Target, a cupin domain-containing protein from Halobacterium: MTASETASHVVRRASDVEYETVDAADGMRKGVLLDDSDGAPNFAMRRFVLESGASVPEHTNEVEHEQYVLAGEYTVGIEGETYEVSAGDSLLVPAGAVHWYENDGDEEGAFICVVPNGDDSIELVE

Starting design, a 64-residue minibinder: QNLTEEQYLAIYRFLRRRLRRARRAGDTELAAIFKGMLDRVFKRRREQLRAENEANPERAKDLP

A model of the two together, with the target as the first chain:
């Protein structure tokens, strides 16, 4: 690890974010806003889009997900409970929690999702 | 029957349009019918996607 008083900074314009379809779901796209390739070693910040009709099946993740809803109204299932969420809401999906999403509304949904980077991306300094 | 994403979204849009029309007309009985159909389509699609992801775990890595 190299410690420096001057670290590179990044301002990523919304128009420069590349979105890709999430093949495991319908109607979901993912944009990586900032992650370790930008010099952010601890967290990845992603923006997800849920088109009208989006369907994301039940799954778990190895790390917790912190989310902030940017737009729309959609449904999140977490550990057997169902929530309608809308812009301004915050969610914590713990590691290992079974969850799913669906957007049965007319408007596109969107949320920020912040996750910690994986263990193999952190080198021991010894 | 395994739908493609395109086929699923077409069915979804058809039913959603019908539901919206029924609600605008104040036809609560018809709206409940279309809502029920939408709920079944969502459940069936999630079950299909889950099964596909179990068969191909690499796909599920990107799910939030």
């Amino acid at each position: 690890m190299t410690a420096s008083e001057t670290a590179s900074h990044v301002v990523r314009r919304a128009s420069d974010v590349e979105y890709e379809t999430v093949d495991a779901a319908d109607g979901m796209r993912k944009g990586v806003l900032l992650d370790d390739s930008d010099g952010a070693p601890n967290f990845a910040m992603r923006r997800f889009v849920l088109e009208s009709g989006a369907s994301v099946p039940e799954h778990t993740n190895e790390v917790e997900h912190e989310q902030y809803v940017l737009a729309g109204e959609y449904t999140v299932g977490i550990e057997g409970e169902t929530y309608e969420v809308s812009a301004g809401d915050s969610l914590l999906v713990p590691a290992g929690a079974v969850h799913w999403y669906e957007n049965d509304g007319d408007e596109e949904g969107a949320f920020i999702c912040v996750v910690p980077n994986g263990d193999d991306s952190i080198e021991l300094v010894e | 029957q395994n739908l493609t994403e395109e086929q699923y979204l077409a069915i979804y849009r058809f039913l959603r349009r019908r539901l919206r029309r029924a609600r605008r007309a104040g036809d609560t009985e018809l709206a409940a019918i279309f809502k029920g159909m939408l709920d079944r389509v969502f459940k069936r699609r999630r079950e299909q996607l889950r099964a596909e992801n179990e068969a191909n775990p690499e796909r599920a890595k990107d799910l939030p």

The site combines strands with loops rich in acidic residues. Binder helices 1 and 2 lie against target D26, S52 to P57, and the acidic patch of E102, D104 and D106. The binder's tail places P64 among target M28, F48, Y101 and F111. All structures and effects described here come from prediction rather than measurement, and real binding may differ. Each step is compared with the reference, the best design up to that point.

Step 1, E5F/Y12K/R50A, gives a predicted gain and becomes the reference. Binder F5 still rests against target D26 but no longer brings a negative charge close to it. K12 trades the tyrosine's hydrogen bonds to target S52, D104 and G105 for bonds to S55 and the G53 backbone, while A50 gives up a salt bridge with target E58. Relief of charge repulsion is a plausible cause, although no edit is tested alone.

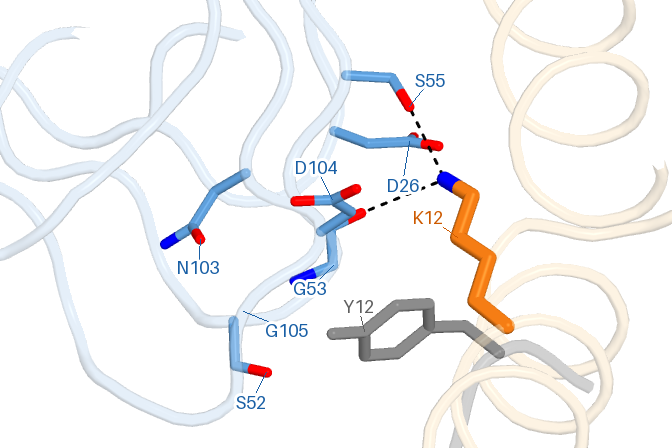
Y12K near target S52, G53, S55 and D104, with the old side chain in gray, the new one in orange and target residues in blue. Dashes in these pictures mark polar contacts in a single prediction; the discussion ignores those that don't recur across predictions.

Step 2, L30R, leaves the modelled interface about the same and is not kept. Neither side chain at this helix 2 position makes lasting contact with the target.

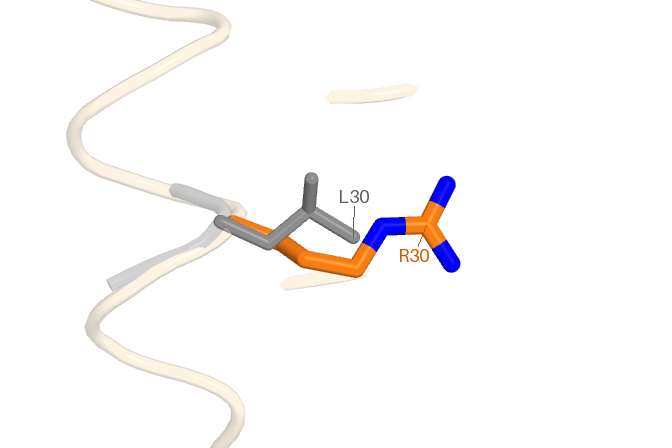
L30R, with no target residue near enough to draw.

With L38P/R46W/A50K in step 3, the modelled interface deteriorates sharply, and the reference stands. Binder W46 lies against target P57 and E58, losing the arginine's salt bridge with E102 and its packing against V56 and W100. P38 loses contact with target D104, and proline may also distort helix 2. A new hydrogen bond from K50 to the target V125 backbone evidently does not compensate.

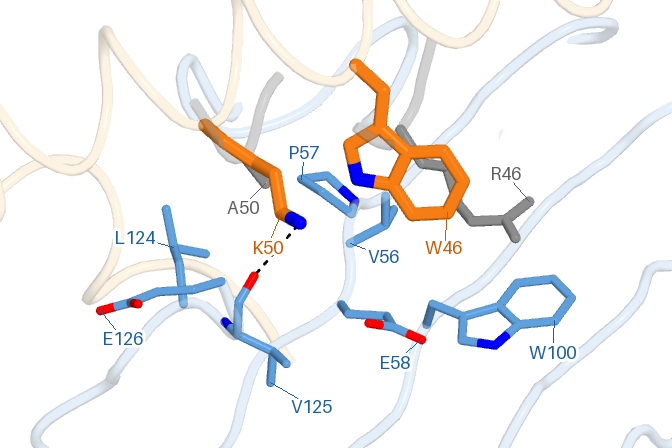
R46W and A50K beside target P57, E58, W100 and V125.

Step 4, R59N, makes little predicted difference and is set aside. Binder R59, in helix 3, hydrogen-bonds to the target D23 backbone and leans on A24, whereas asparagine only grazes A24. These contacts therefore appear dispensable.

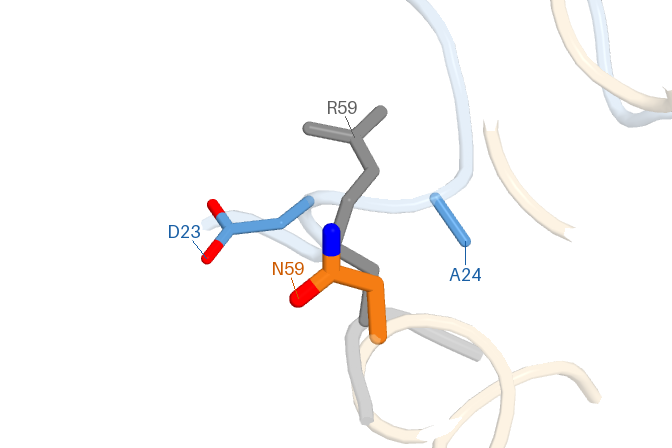
R59N beside target D23 and A24.

Step 5, K35R/L49W/E54F, brings a large predicted loss and is dropped. In the reference, binder K35 pairs with target D104, E54 lies by target E126, and L49 fits among target A25, D26, S55 and P57. The variant cannot be placed reliably on the target, so its contacts are unknown. Tryptophan may be too bulky for the leucine's niche, but the other edits could also contribute.

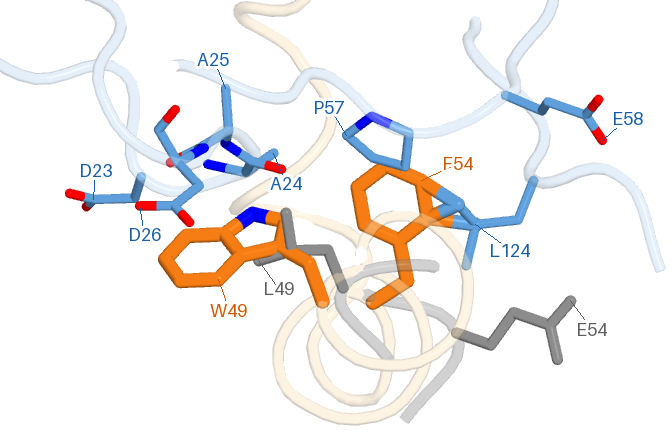
L49W and E54F with target A25, D26, P57 and L124.

In step 6, K12Q/R20K/F42K is predicted to bind far worse and is not retained. Binder Q12 keeps the bond to the target G53 backbone but loses that to S55, and K20 preserves the salt bridge with target D106. K42 forms a salt bridge with target D104, while binder K35 loses its own to the same residue. Binder R46 and L49 also shed some packing, so the cost may be spread over several positions.

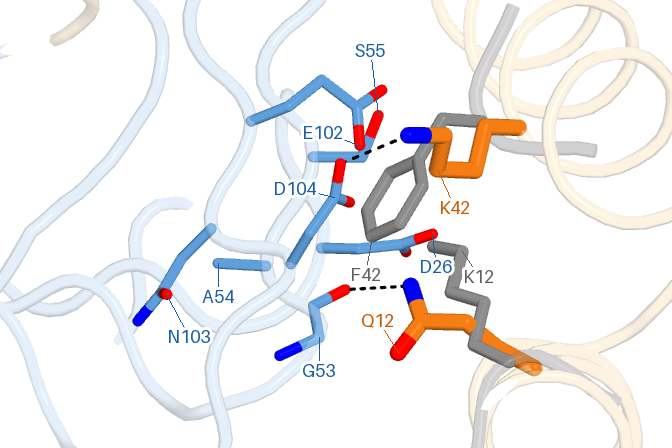
F42K and K12Q near target G53, S55, E102 and D104.

Step 7, R16T/P64M, produces a large predicted loss, leaving the reference in place. Binder T16 no longer reaches target S52 or the loop from D104 to D106. At the tail, M64 retains the backbone hydrogen bonds and contact with target F48, but its packing shifts from target M28, Y101 and F111 toward R46, N61, H65, C113 and V115. Either the lost helix contacts or the removal of a compact, rigid proline could be responsible.

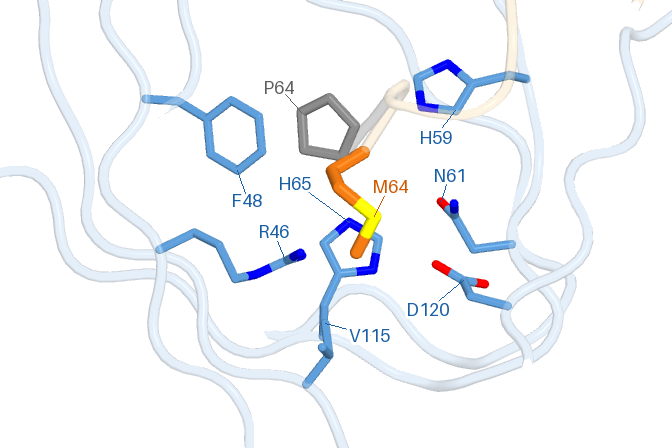
P64M among target R46, F48, H59, N61, H65 and V115.

After L3I in step 8, the modelled interface deteriorates greatly, and the edit is discarded. Neither residue in this binder loop holds a contact with the target. Elsewhere, binder K12 exchanges its bonds to target G53 and S55 for a salt bridge with E102, and R16 loses its bond to target S52. Helix 1 may shift, but the contacts do not explain so large an effect.

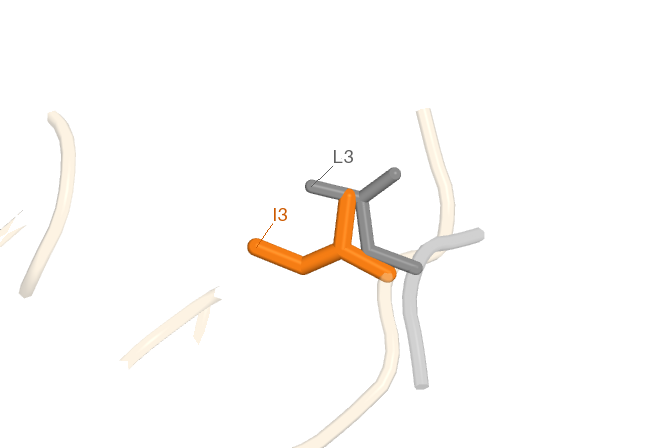
L3I, with no target residue within drawing distance.

Step 9, F42G, improves the modelled interface and is carried forward. The phenylalanine on helix 2 covers target G53 and E102 to D104, whereas glycine only brushes S55 and E102. Binder K12 gains a salt bridge with target E102, K35 loses its bridge with target D104, and E54 no longer sits close to the like charge of target E126. Removing the ring may give K12 better access to the acidic patch.

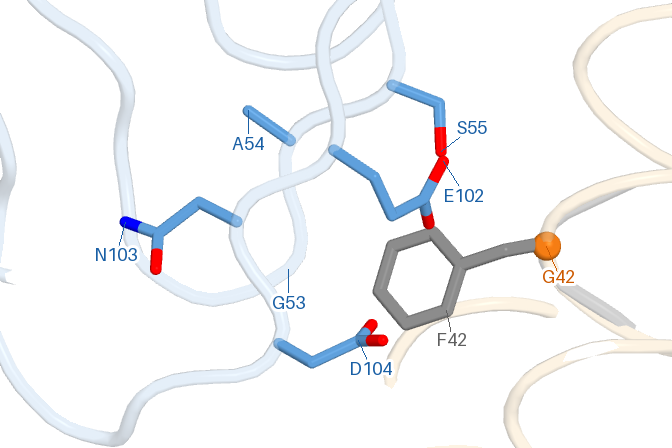
F42G facing target G53, S55, E102, N103 and D104.

In step 10, R46V/L49H is predicted to bind much worse and is rejected. The edits remove the binder arginine that pairs with target E102 and lies along V56, P57 and W100, together with the leucine one helical turn away. No dependable arrangement of the complex emerges, which suggests that one or both help seat helix 2.

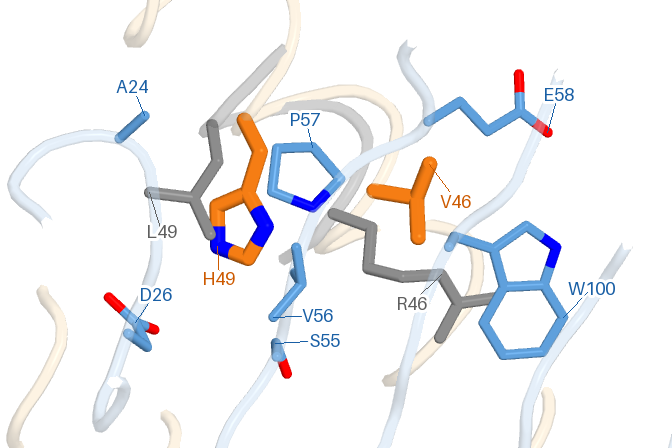
L49H and R46V laid onto the earlier design's pose, near target D26, S55, P57 and W100.

Step 11, R46V/L49R, also gives a large predicted loss and is not kept. Binder R49 forms a salt bridge with target D26 and hydrogen bonds to S55, but V46 falls out of contact, and binder R20 loses its bridge with target D106. R46V is common to this step and the previous one, making it a likely contributor, although both also replace L49.

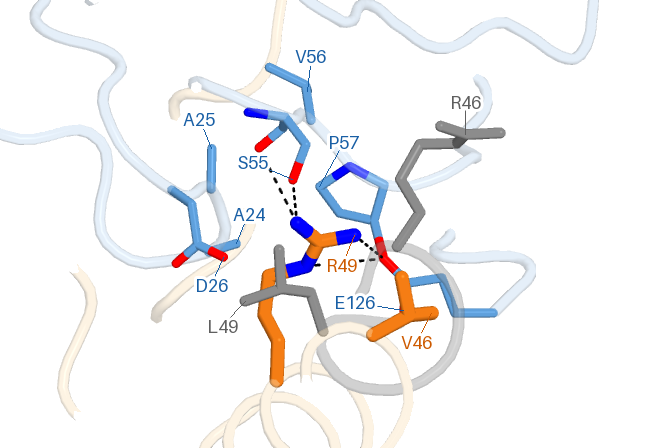
L49R and R46V near target A25, D26, S55 and P57.

With R20K/R45Q in step 12, the modelled interface improves, and both edits enter the reference. Binder K20 maintains the salt bridge with target D106. Q45 replaces a salt bridge to target D26 with a hydrogen bond and adds packing against S55. A shorter, neutral side chain may fit this polar spot better, though its effect cannot be separated from that of R20K.

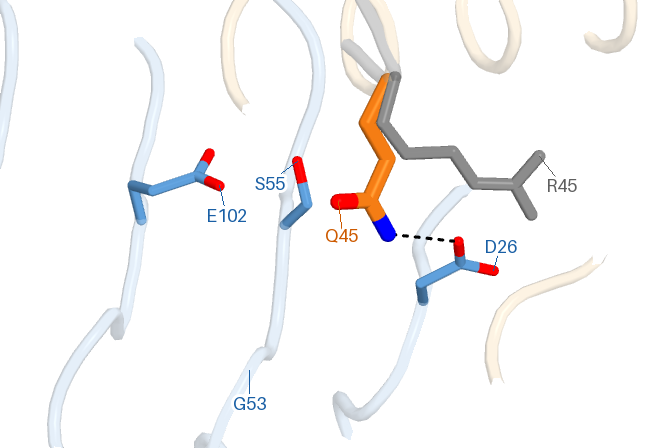
R45Q beside target D26, G53, S55 and E102.

Step 13, K12L/D62E, is predicted to bind worse, so the reference holds. Binder L12 touches target G53 and D104 but cannot reproduce the lysine's bond to the G53 backbone or its salt bridges, by now with both E102 and D104. E62 loses the aspartate's bridge with target K30 and merely skims V22. Lost charge pairing at either position could account for the result.

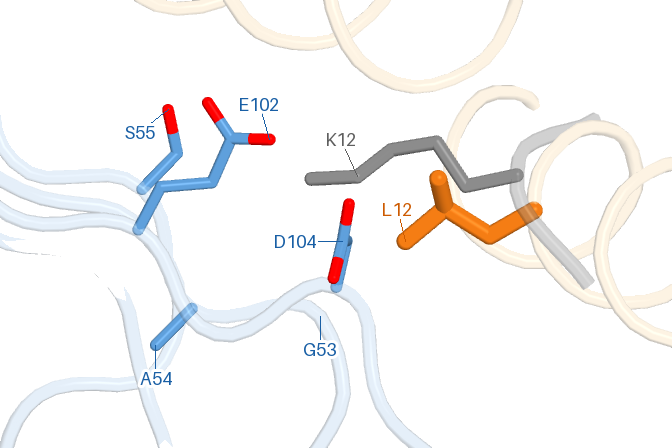
K12L near target G53, E102 and D104.

Step 14, R16L, yields a predicted gain and is adopted. Binder L16 stays against target G105 and D106, giving up a salt bridge with D106 and a bond to the D104 backbone. Meanwhile, binder R13 gains a hydrogen bond to target S52 and contact with D106, and K12 settles against target D104. Leucine seems to supply enough packing while letting its neighbours engage the target.

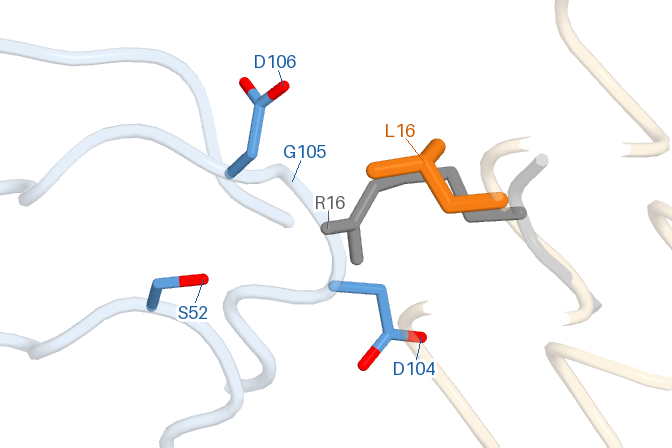
R16L beside target S52, D104, G105 and D106.

Under R13Q/L38P/G42A in step 15, the modelled interface deteriorates severely, and none of the edits is kept. Binder Q13 loses the bond to target S52, P38 leaves target D104, and A42 meets target E102. Binder L16 and K20 also lose their contacts with the target loop around D106. As in step 3, a proline within helix 2 is a suspect, but it is never tested alone.

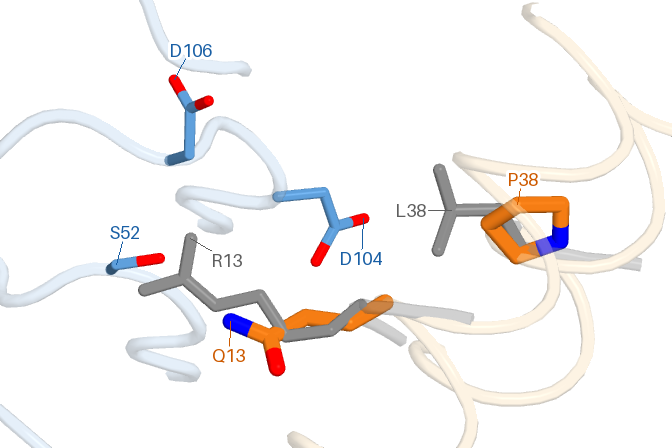
R13Q and L38P with target S52, D104 and D106.

Step 16, K35H, is about neutral in the prediction and is not adopted. Binder K35 by now has only a glancing contact with target E84, so there is probably little to lose when histidine makes none.

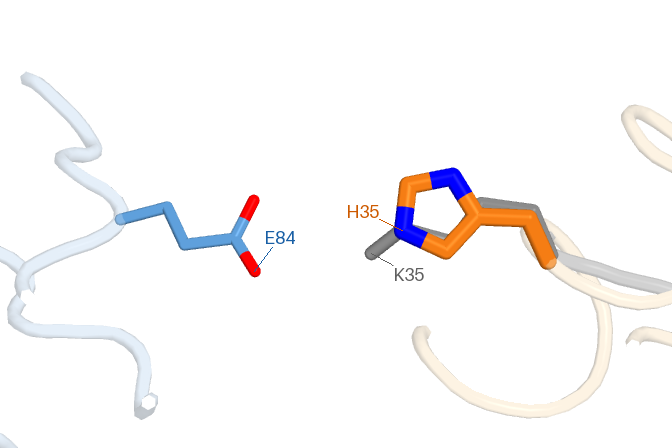
K35H near target E84.

Step 17, Q45N, leaves predicted binding essentially level, and Q45 stays. Binder N45 retains the hydrogen bond to target D26 and adds one to S55, while the salt bridge with target D104 passes from binder K12 to K35. Either amide appears to suit the position.

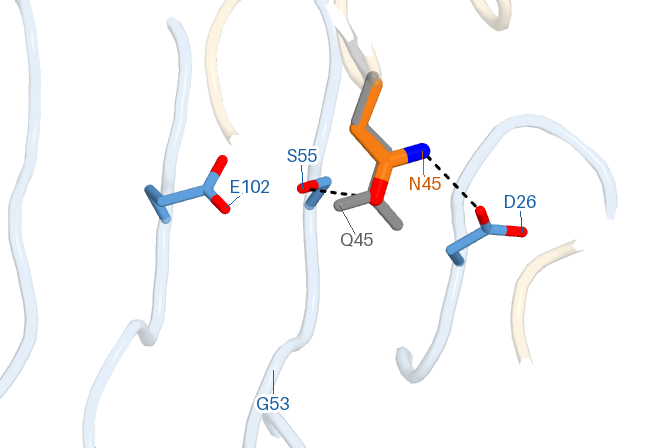
Q45N beside target D26, G53, S55 and E102.

The best design overall is the reference from step 14. It carries E5F/Y12K/R16L/R20K/F42G/R45Q, has a confidently modelled interface, and is predicted to bind far better than the starting design.

Final design: QNLTFEQYLAIKRFLLRRLKRARRAGDTELAAIFKGMLDRVGKRQREQLAAENEANPERAKDLP

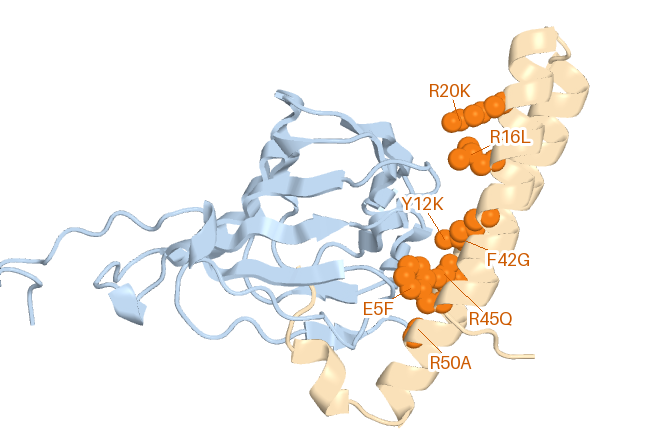
The whole final complex, with the target in pale blue, the binder in pale orange and side chains that differ from the start as orange spheres.

For this target, the predictions favor positive charge at particular places on binder helix 1: K12 against target E102 and D104, R13 by target S52, and a basic residue at position 20 against target D106. More charge or bulk is not always better, since single edits favor leucine over arginine at binder position 16 and glycine over phenylalanine at 42. Near target D26, the favored designs carry a nonpolar F5 and a neutral amide at 45, although both first arrive alongside other edits.

The rest of the modelled interface appears to rely on the long, basic R46 reaching target E102 and W100, the moderately sized hydrophobic L49 between target D26 and P57, and the tail. There, binder D62 pairs with target K30, L63 and P64 make backbone hydrogen bonds, and P64 occupies a largely aromatic pocket. Support for these positions comes from contacts and combined edits, while binder positions 30, 35 and 59 tolerate the single edits tried. The predictions argue against proline in helix 2, replacing R46 and L49 together, removing the charge at position 12, and assuming that a conservative edit away from the interface, such as L3I, is harmless.